# Nanobody substitutions at the surface of UreE

## The target and its site

The target was the urease accessory protein UreE from a Betaproteobacteria bacterium, possibly a single domain of it. The binder was a 113-residue nanobody.

Target sequence: MGARTIPSLDEAHRLNPHELRSGESSSLLWLTRKLQQAPDSTVGQPSLSLSFDLRSRSRIKACLSDGRDVGIVLPRGTVVRGGEWLAGPGLTVQVLAADEDLIDVRSNTPLKLLRAAYHLGNRHIPVQVSEDFLRLGWDSVLADMLIGLDLNIERLSASFEPEAGAYAHGV

Starting nanobody: QVQLQESGGGLVQAGGSLRLSCAASGNIDNSKLSGWYRQAPGKEREFVAAIDEEDDAFYADSVKGRFTISRDNAKNTVYLQMNSLKPEDTAVYYCASGGFEYWGQGTQVTVSS

Backbone model:
Amino acid sequence: MGARTIPSLDEAHRLNPHELRSGESSSLLWLTRKLQQAPDSTVGQPSLSLSFDLRSRSRIKACLSDGRDVGIVLPRGTVVRGGEWLAGPGLTVQVLAADEDLIDVRSNTPLKLLRAAYHLGNRHIPVQVSEDFLRLGWDSVLADMLIGLDLNIERLSASFEPEAGAYAHGV
Amino acid sequence: QVQLQESGGGLVQAGGSLRLSCAASGNIDNSKLSGWYRQAPGKEREFVAAIDEEDDAFYADSVKGRFTISRDNAKNTVYLQMNSLKPEDTAVYYCASGGFEYWGQGTQVTVSS
Repeated sequence: MGARTIPSLDEAHRLNPHELRSGESSSLLWLTRKLQQAPDSTVGQPSLSLSFDLRSRSRIKACLSDGRDVGIVLPRGTVVRGGEWLAGPGLTVQVLAADEDLIDVRSNTPLKLLRAAYHLGNRHIPVQVSEDFLRLGWDSVLADMLIGLDLNIERLSASFEPEAGAYAHGV
Repeated sequence: QVQLQESGGGLVQAGGSLRLSCAASGNIDNSKLSGWYRQAPGKEREFVAAIDEEDDAFYADSVKGRFTISRDNAKNTVYLQMNSLKPEDTAVYYCASGGFEYWGQGTQVTVSS
């Protein structure tokens, strides 16, 4: 029973620990470094699909695309972006940004977007800033606020890569 | 450059205990994981135990409750206390540090029945 937080509501948490122990599965694999560059060969290597919240944590347990359990322990404050690679003994894995329930914010008035980014940042909300839209986690109160600021919003399922900032220390 | 040196291995009877030490020379990034792996003849190297910057410990299921990992940062040393040893624990034990980027040369542990 994950009392405090089941850190993942993603597909990785569907797996039963007893279902993963296939004879030698008592050995946990480790990912302990974020690579500065993609490895020389990417063919046949497993992947991890993780939400931004999980990719911003320094210590989690997750399940690879091939079903093996891994422990991820990175230096405190490390954020992993979609497409980046993690490594450990005998293991190199690409991290993918899982789809999340998000809001995209648009306006025909660029100043409104700039002000929205300022207000969201002032509330310490993780925000992805793109050429002509802002993206953030879906929240009905935030959605109402953004509508009240005369912004166009769209709820969608997509990857999330918010700007680096104070949220890295708060969590 | 970091160099790791294991010590404390040897021959011990089943049910006995050993304490392994891993001394590091050079600067170790304490924010990264340190730990122990082992390799028995004809088998792949397998994880045994790890300790993080907050002294939280992680163990392979096969050693949980019998082995204890600890660290003394003042001495740049990581320890593995091995109790209730079994013949199945016979292996070369390797220390790893710096997020398992640096490895020692290994120390033999042999548990006789």

The starting site combined strand residues of the target (Trp30, Thr32, Arg33, Arg59 and Val73) with loop residues (Ser26, Pro75, Arg76 and Pro89). Numbering is sequential along each chain and follows no antibody scheme.

All structures and outcomes here were computed from predicted interfaces, not measured. Each trial made substitutions in the working design, the best nanobody up to that point, and was compared with it.

## CDR1 and CDR3

Trial 1, Ser31Lys, ranked far worse. The small CDR1 serine had rested against target Pro75, and the variant could not be placed reliably. A long, charged side chain may fit poorly beside that proline.

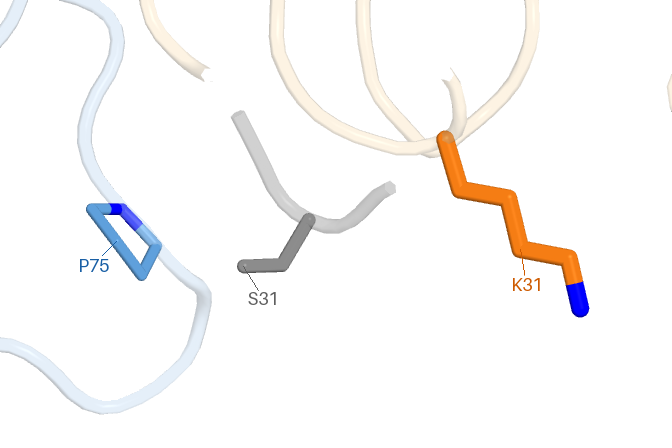
Ser31Lys overlaid on the earlier pose near target Pro75, with the old side chain gray, the new one orange and target residues blue. Only one of the repeated predictions is pictured each time, with dashes for its possible hydrogen bonds; the discussion ignores those that don't recur across predictions.

Trial 2 combined Leu33Asn/Phe100Leu/Glu101Arg, and the predicted effect was strongly negative. Binder Leu33 had packed against target Trp30, Thr32 and Val73, Phe100 against target Trp30, Thr32 and Pro89, and Glu101 against target Arg33. No dependable pose emerged. Lost hydrophobic surface or repulsion between arginines could each have contributed.

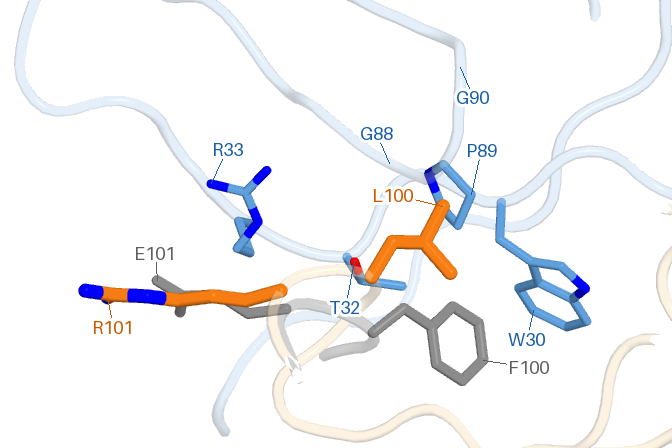
Phe100Leu and Glu101Arg overlaid on the earlier pose near target Trp30, Thr32, Arg33 and Pro89.

In trial 3, Gly99Asp ranked worse. The CDR3 glycine had hydrogen-bonded to target Thr32 through its backbone. The variant's placement was uncertain, leaving the fate of that bond unknown.

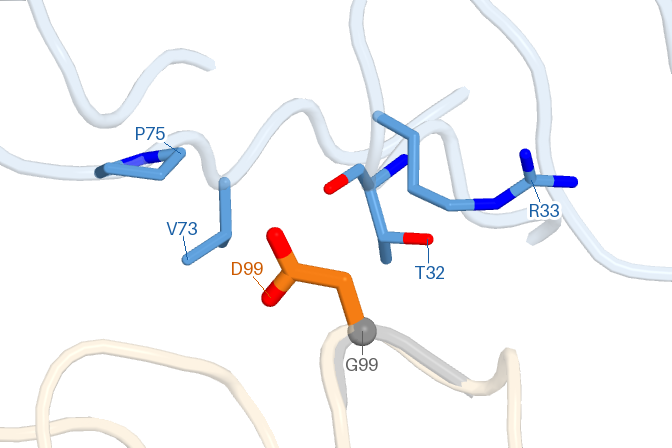
Gly99Asp overlaid on the earlier pose near target Thr32, Arg33, Val73 and Pro75.

## CDR2 and accompanying positions

Phe58Lys, in trial 4, ranked far worse. The phenylalanine had lain against target Trp30, and lysine yielded no trustworthy pose. Trading an aromatic ring for a positive charge near target Arg59 was plausibly unfavorable on both grounds.

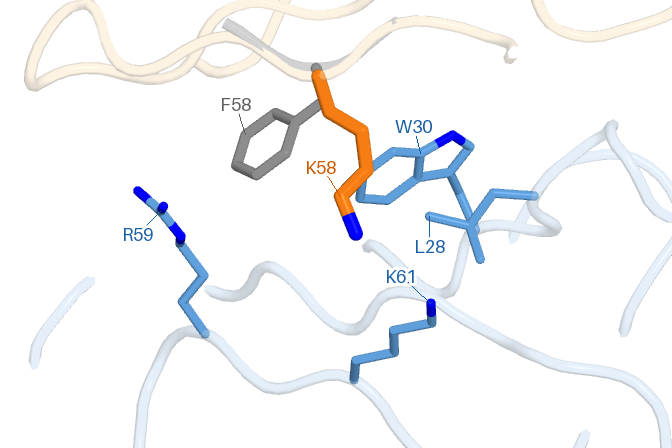
Phe58Lys overlaid on the earlier pose near target Trp30, Arg59 and Lys61.

Phe58Trp, in trial 5, ranked far better and became the working design. Tryptophan kept the contact with target Trp30 and also reached target Leu20, Arg21, Ser22, Glu24 and Arg59. It hydrogen-bonded to the backbone of target Arg21 as well. The indole ring offers a broader face than phenylalanine and an NH donor, which probably let it engage both strand and loop.

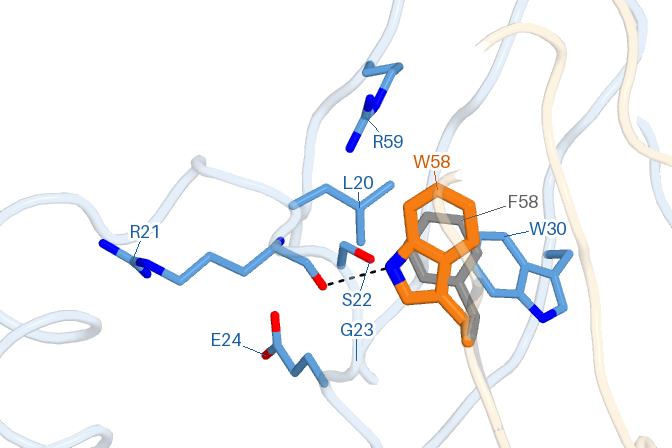
Phe58Trp near target Leu20, Arg21, Trp30 and Arg59, with the old binder overlaid on the new pose.

For Lys32Ala/Glu53Asn/Trp58Ile, in trial 6, the predicted effect was strongly negative. The substitutions removed the lysine that touched target Pro75, the glutamate that formed a salt bridge with target Arg76, and the indole. Without a credible pose, their separate effects could not be judged.

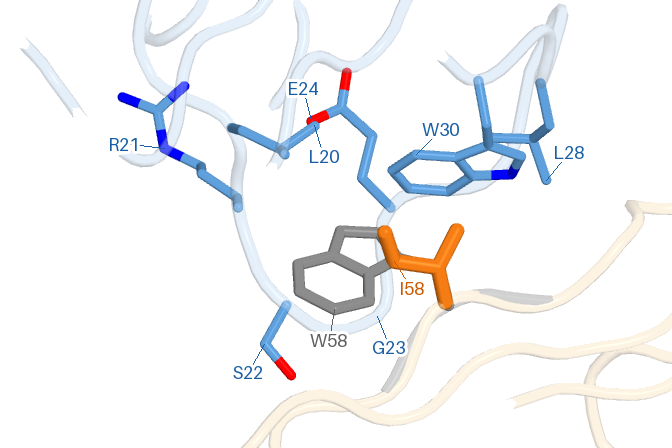
Trp58Ile overlaid on the earlier pose near target Leu20, Arg21 and Trp30.

Trial 7 tested Lys32Ala alone, which ranked about the same. Alanine made no lasting contact in place of the one with target Pro75, and binder Trp58 stopped packing against target Arg59. The lysine appeared dispensable, pointing to the other two substitutions as the likelier trouble in trial 6.

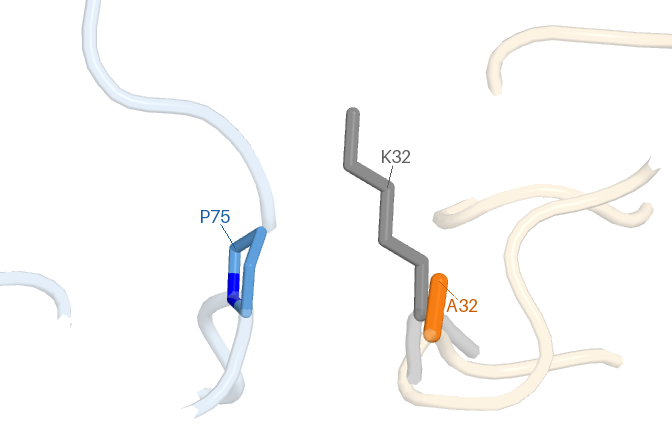
Lys32Ala beside target Pro75.

Asp56Thr left the ranking essentially unchanged in trial 8. Threonine still touched target Ser22 but could not keep the salt bridge to target Arg59. Binder Glu53 paired with that arginine instead, perhaps compensating, while binder Trp58 lost its packing against target Arg21. Neither this substitution nor the previous one was retained.

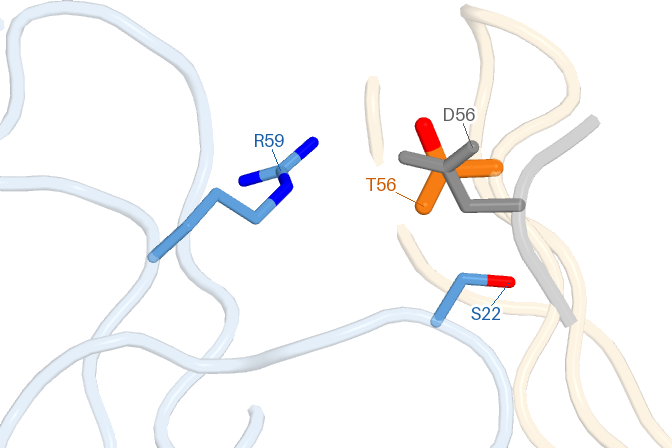
Asp56Thr beside target Ser22 and Arg59.

Trial 9, Ser31Leu/Trp58Leu/Tyr59Leu, ranked far worse and gave no reliable pose. Binder Ser31 had touched target Pro75, and binder Tyr59 had only grazed target Glu24 and Ser25. Leucine cannot reproduce the indole's broad face or hydrogen bond, although the other substitutions may also have mattered.

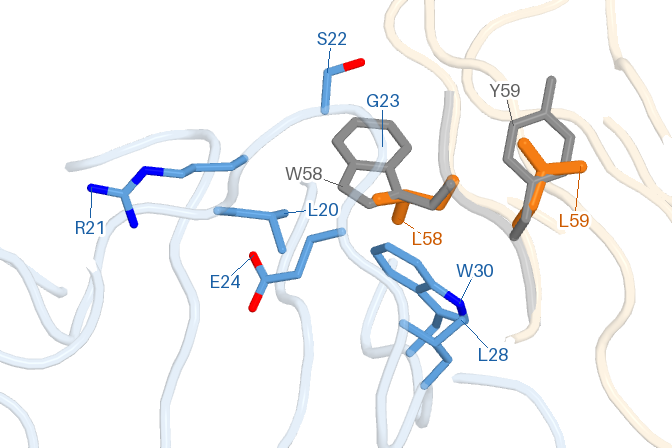
Trp58Leu and Tyr59Leu overlaid on the earlier pose near target Arg21, Glu24 and Trp30.

With Lys32Ala/Asp56Asn/Tyr59Gln, in trial 10, the predicted effect was positive, and all three entered the working design. The contact between binder position 32 and target Pro75 disappeared. Binder Asn56 stayed against target Ser22, and target Arg59 again switched its salt bridge to binder Glu53 and lost contact with binder Trp58. Binder Gln59 merely brushed target Glu24 and Ser25, as tyrosine had. These contacts did not explain the gain, and no single substitution could be credited.

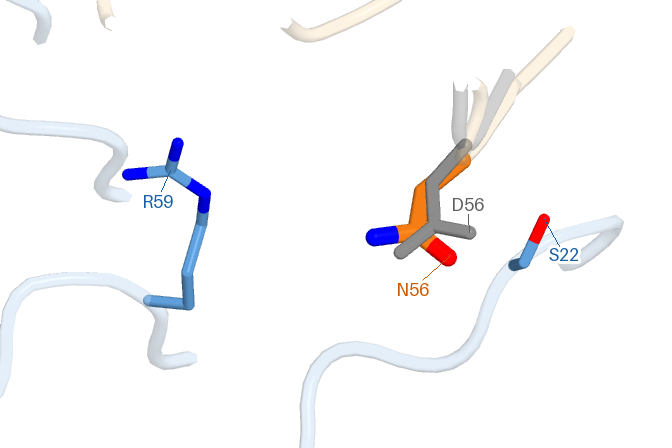
Asp56Asn beside target Ser22 and Arg59.

## CDR3 and the contacts around the strands

In trial 11, Phe100Asn ranked far worse. The CDR3 phenylalanine had spanned target Trp30, Thr32 and Pro89, whereas asparagine touched only Pro89. A short polar amide presumably left too much of this largely nonpolar surface uncovered.

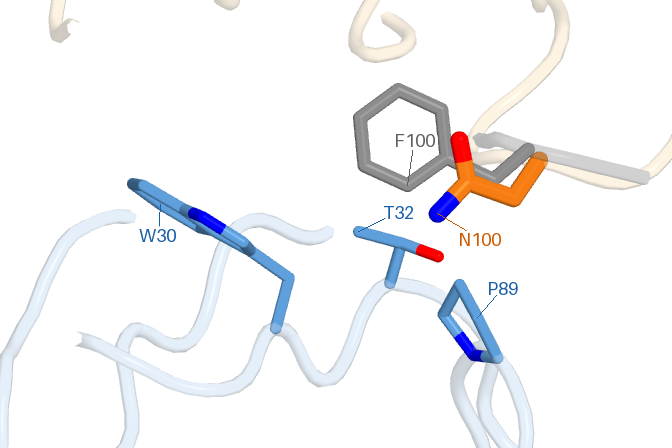
Phe100Asn beside target Trp30, Thr32 and Pro89.

Ala57Thr, in trial 12, made no appreciable difference and was not kept. Both residues hydrogen-bonded to target Ser22 and Gly23 through the binder's CDR2 backbone, which may explain the tolerance. An added backbone bond between binder Gln59 and target Ser26 brought no evident benefit.

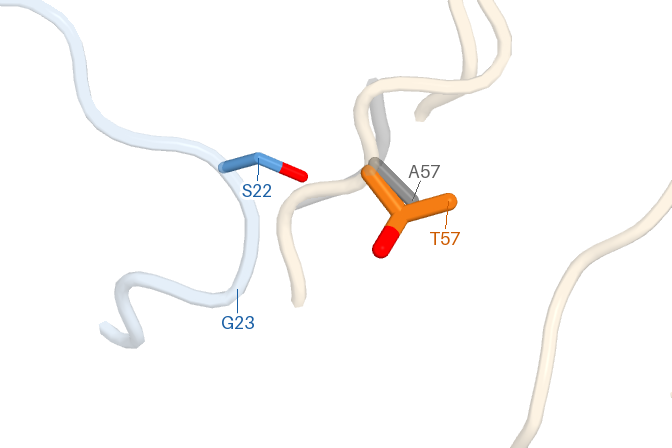
Ala57Thr beside target Ser22 and Gly23.

Trial 13 applied Gly99Asp to the current working design, where it ranked far worse. Aspartate kept the backbone bond to target Thr32 and added packing against it, and binder Asp61 gained a bond to the backbone of target Ser26. The contacts alone did not account for the decline. One possibility is the cost of stripping water from a carboxylate near target Val73 and Pro75.

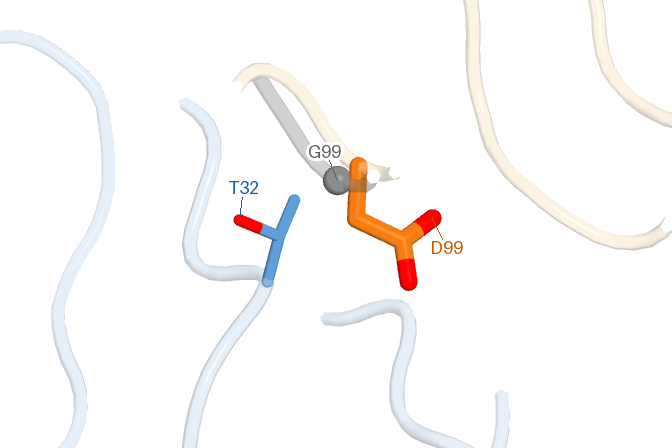
Gly99Asp beside target Thr32.

Trial 14, Gly99Tyr, ranked better and was carried forward. Tyrosine preserved the backbone bond and packed against target Thr32, Val73, Leu74 and Pro75. Elsewhere, binder Leu33 lost contact with target Trp30, binder Trp58 lost packing against target Arg21, and binder Glu53 lost its salt bridge to target Arg76. Covering a hydrophobic patch with an aromatic ring apparently outweighed these losses.

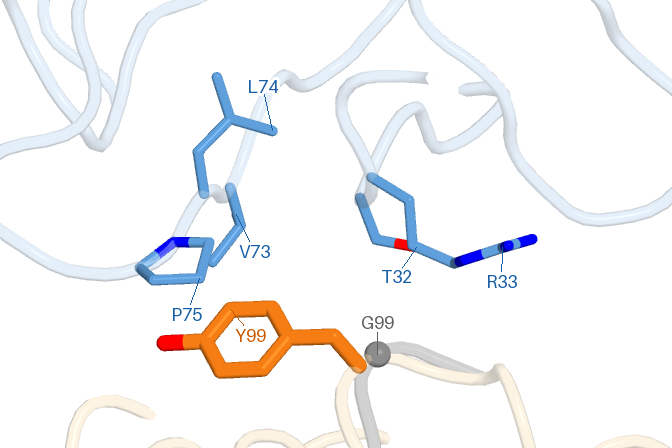
Gly99Tyr beside target Thr32, Val73, Leu74 and Pro75.

The predicted effect of Tyr99Asn, in trial 15, was strongly negative. Asparagine retained the bond and packing at target Thr32 but did not reach target Val73, Leu74 or Pro75. Binder Leu33 and Phe100 regained contact with target Trp30, and binder Trp58 with target Arg21, without rescuing the variant. This supported the inference that the ring's coverage mattered.

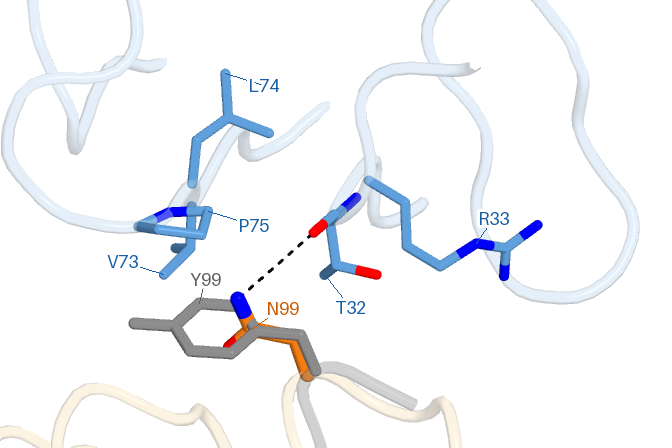
Tyr99Asn beside target Thr32, Val73, Leu74 and Pro75.

Leu33Ile/Asn56Val/Tyr99Ser ranked far worse in trial 16. Isoleucine kept leucine's contacts with target Thr32 and Val73 and added Trp30, while valine still touched target Ser22. Binder Glu53 regained target Arg76, and binder Phe100 regained target Trp30. Serine, however, contacted only target Thr32. The uncovered patch was a likely cause, though this trial did not isolate it.

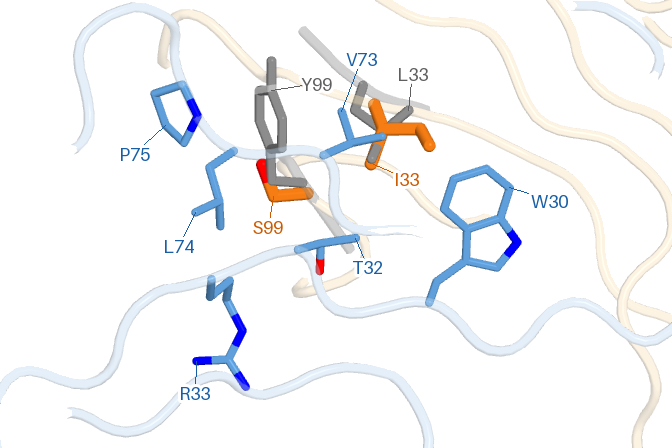
Tyr99Ser and Leu33Ile beside target Trp30, Thr32, Val73 and Pro75.

Trial 17, Asn56Asp/Trp58Thr/Tyr99Asp, also ranked far worse, with no convincing pose. Binder Asn56 had touched target Ser22, and aspartate there had been tolerated earlier. Replacing both large aromatics with short polar residues therefore seemed the more probable cause.

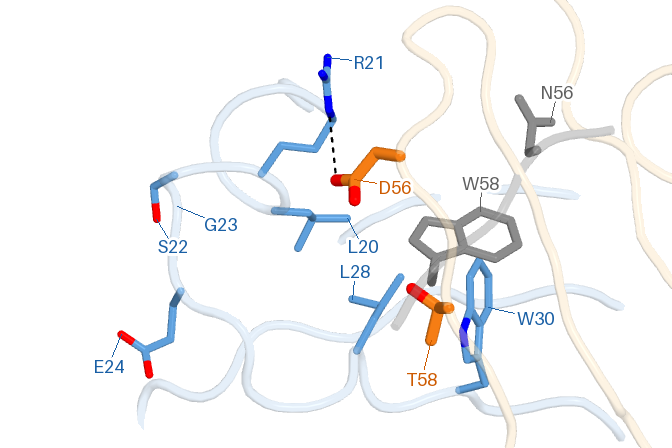
Trp58Thr and Asn56Asp overlaid on the earlier pose near target Leu20, Arg21, Ser22 and Trp30.

In trial 18, Asp52Gly/Tyr99Ser/Glu101Leu ranked worse. Binder position 52 lost a marginal contact with target Arg59, position 101 lost target Arg33, and serine kept only the backbone bond to target Thr32. Binder Leu33 exchanged target Thr32 for Trp30, while binder Glu53 and Trp58 regained their contacts with target Arg76 and Arg21, respectively. The decline was consistent with losing the tyrosine, but could not be assigned to it alone.

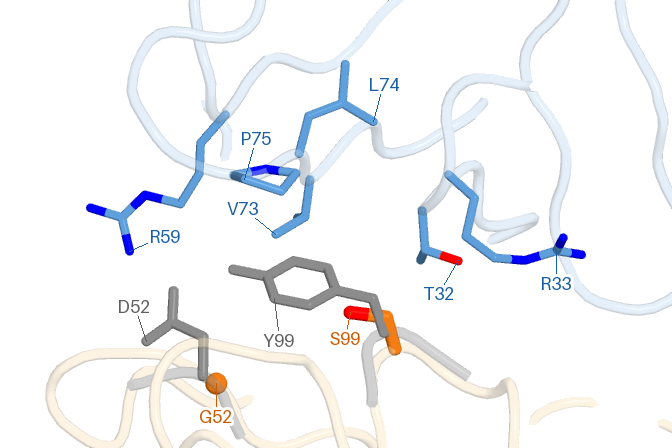
Tyr99Ser and Asp52Gly beside target Thr32, Arg59, Val73 and Pro75.

## The interface as a whole

The best design came from trial 14 and carried Lys32Ala/Asp56Asn/Phe58Trp/Tyr59Gln/Gly99Tyr. It ranked far better than the starting nanobody, and its interface was predicted with confidence.

Final nanobody: QVQLQESGGGLVQAGGSLRLSCAASGNIDNSALSGWYRQAPGKEREFVAAIDEEDNAWQADSVKGRFTISRDNAKNTVYLQMNSLKPEDTAVYYCASGYFEYWGQGTQVTVSS

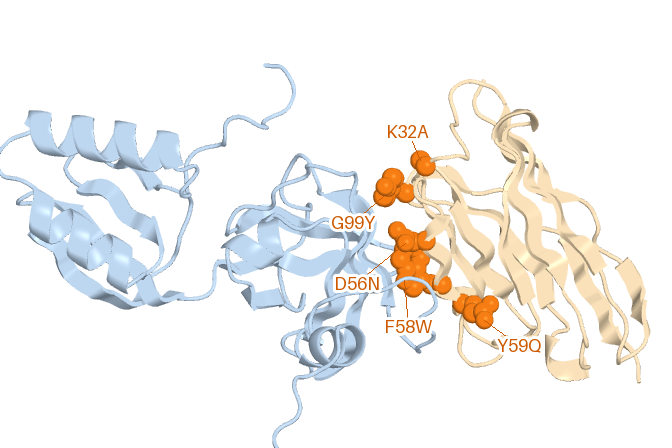
The final complex, with the target pale blue, the binder pale orange and side chains that differ from the start as orange spheres.

The predictions favored three aromatic binder residues. Trp58 covered target Leu20, Trp30 and Arg59 and hydrogen-bonded to the backbone of target Arg21. Tyr99 covered target Thr32 and the stretch from Val73 to Pro75, and Phe100 lay against target Thr32 and Pro89.

Supporting contacts, not tested individually, came from binder Leu33 on target Thr32 and Val73, framework Phe47 on target Trp30, and framework Tyr37 and Trp103 on target Pro89. Binder Glu54 paired with target Arg76, and binder Asp61 hydrogen-bonded to target Ser25 and Ser26. Binder positions 32, 56 and 57 tolerated small or neutral replacements.

The predictions argued against lysine at binder positions 31 and 58, aspartate or asparagine at 99, and asparagine at 100. Above all, they favored keeping broad aromatic side chains at 58, 99 and 100.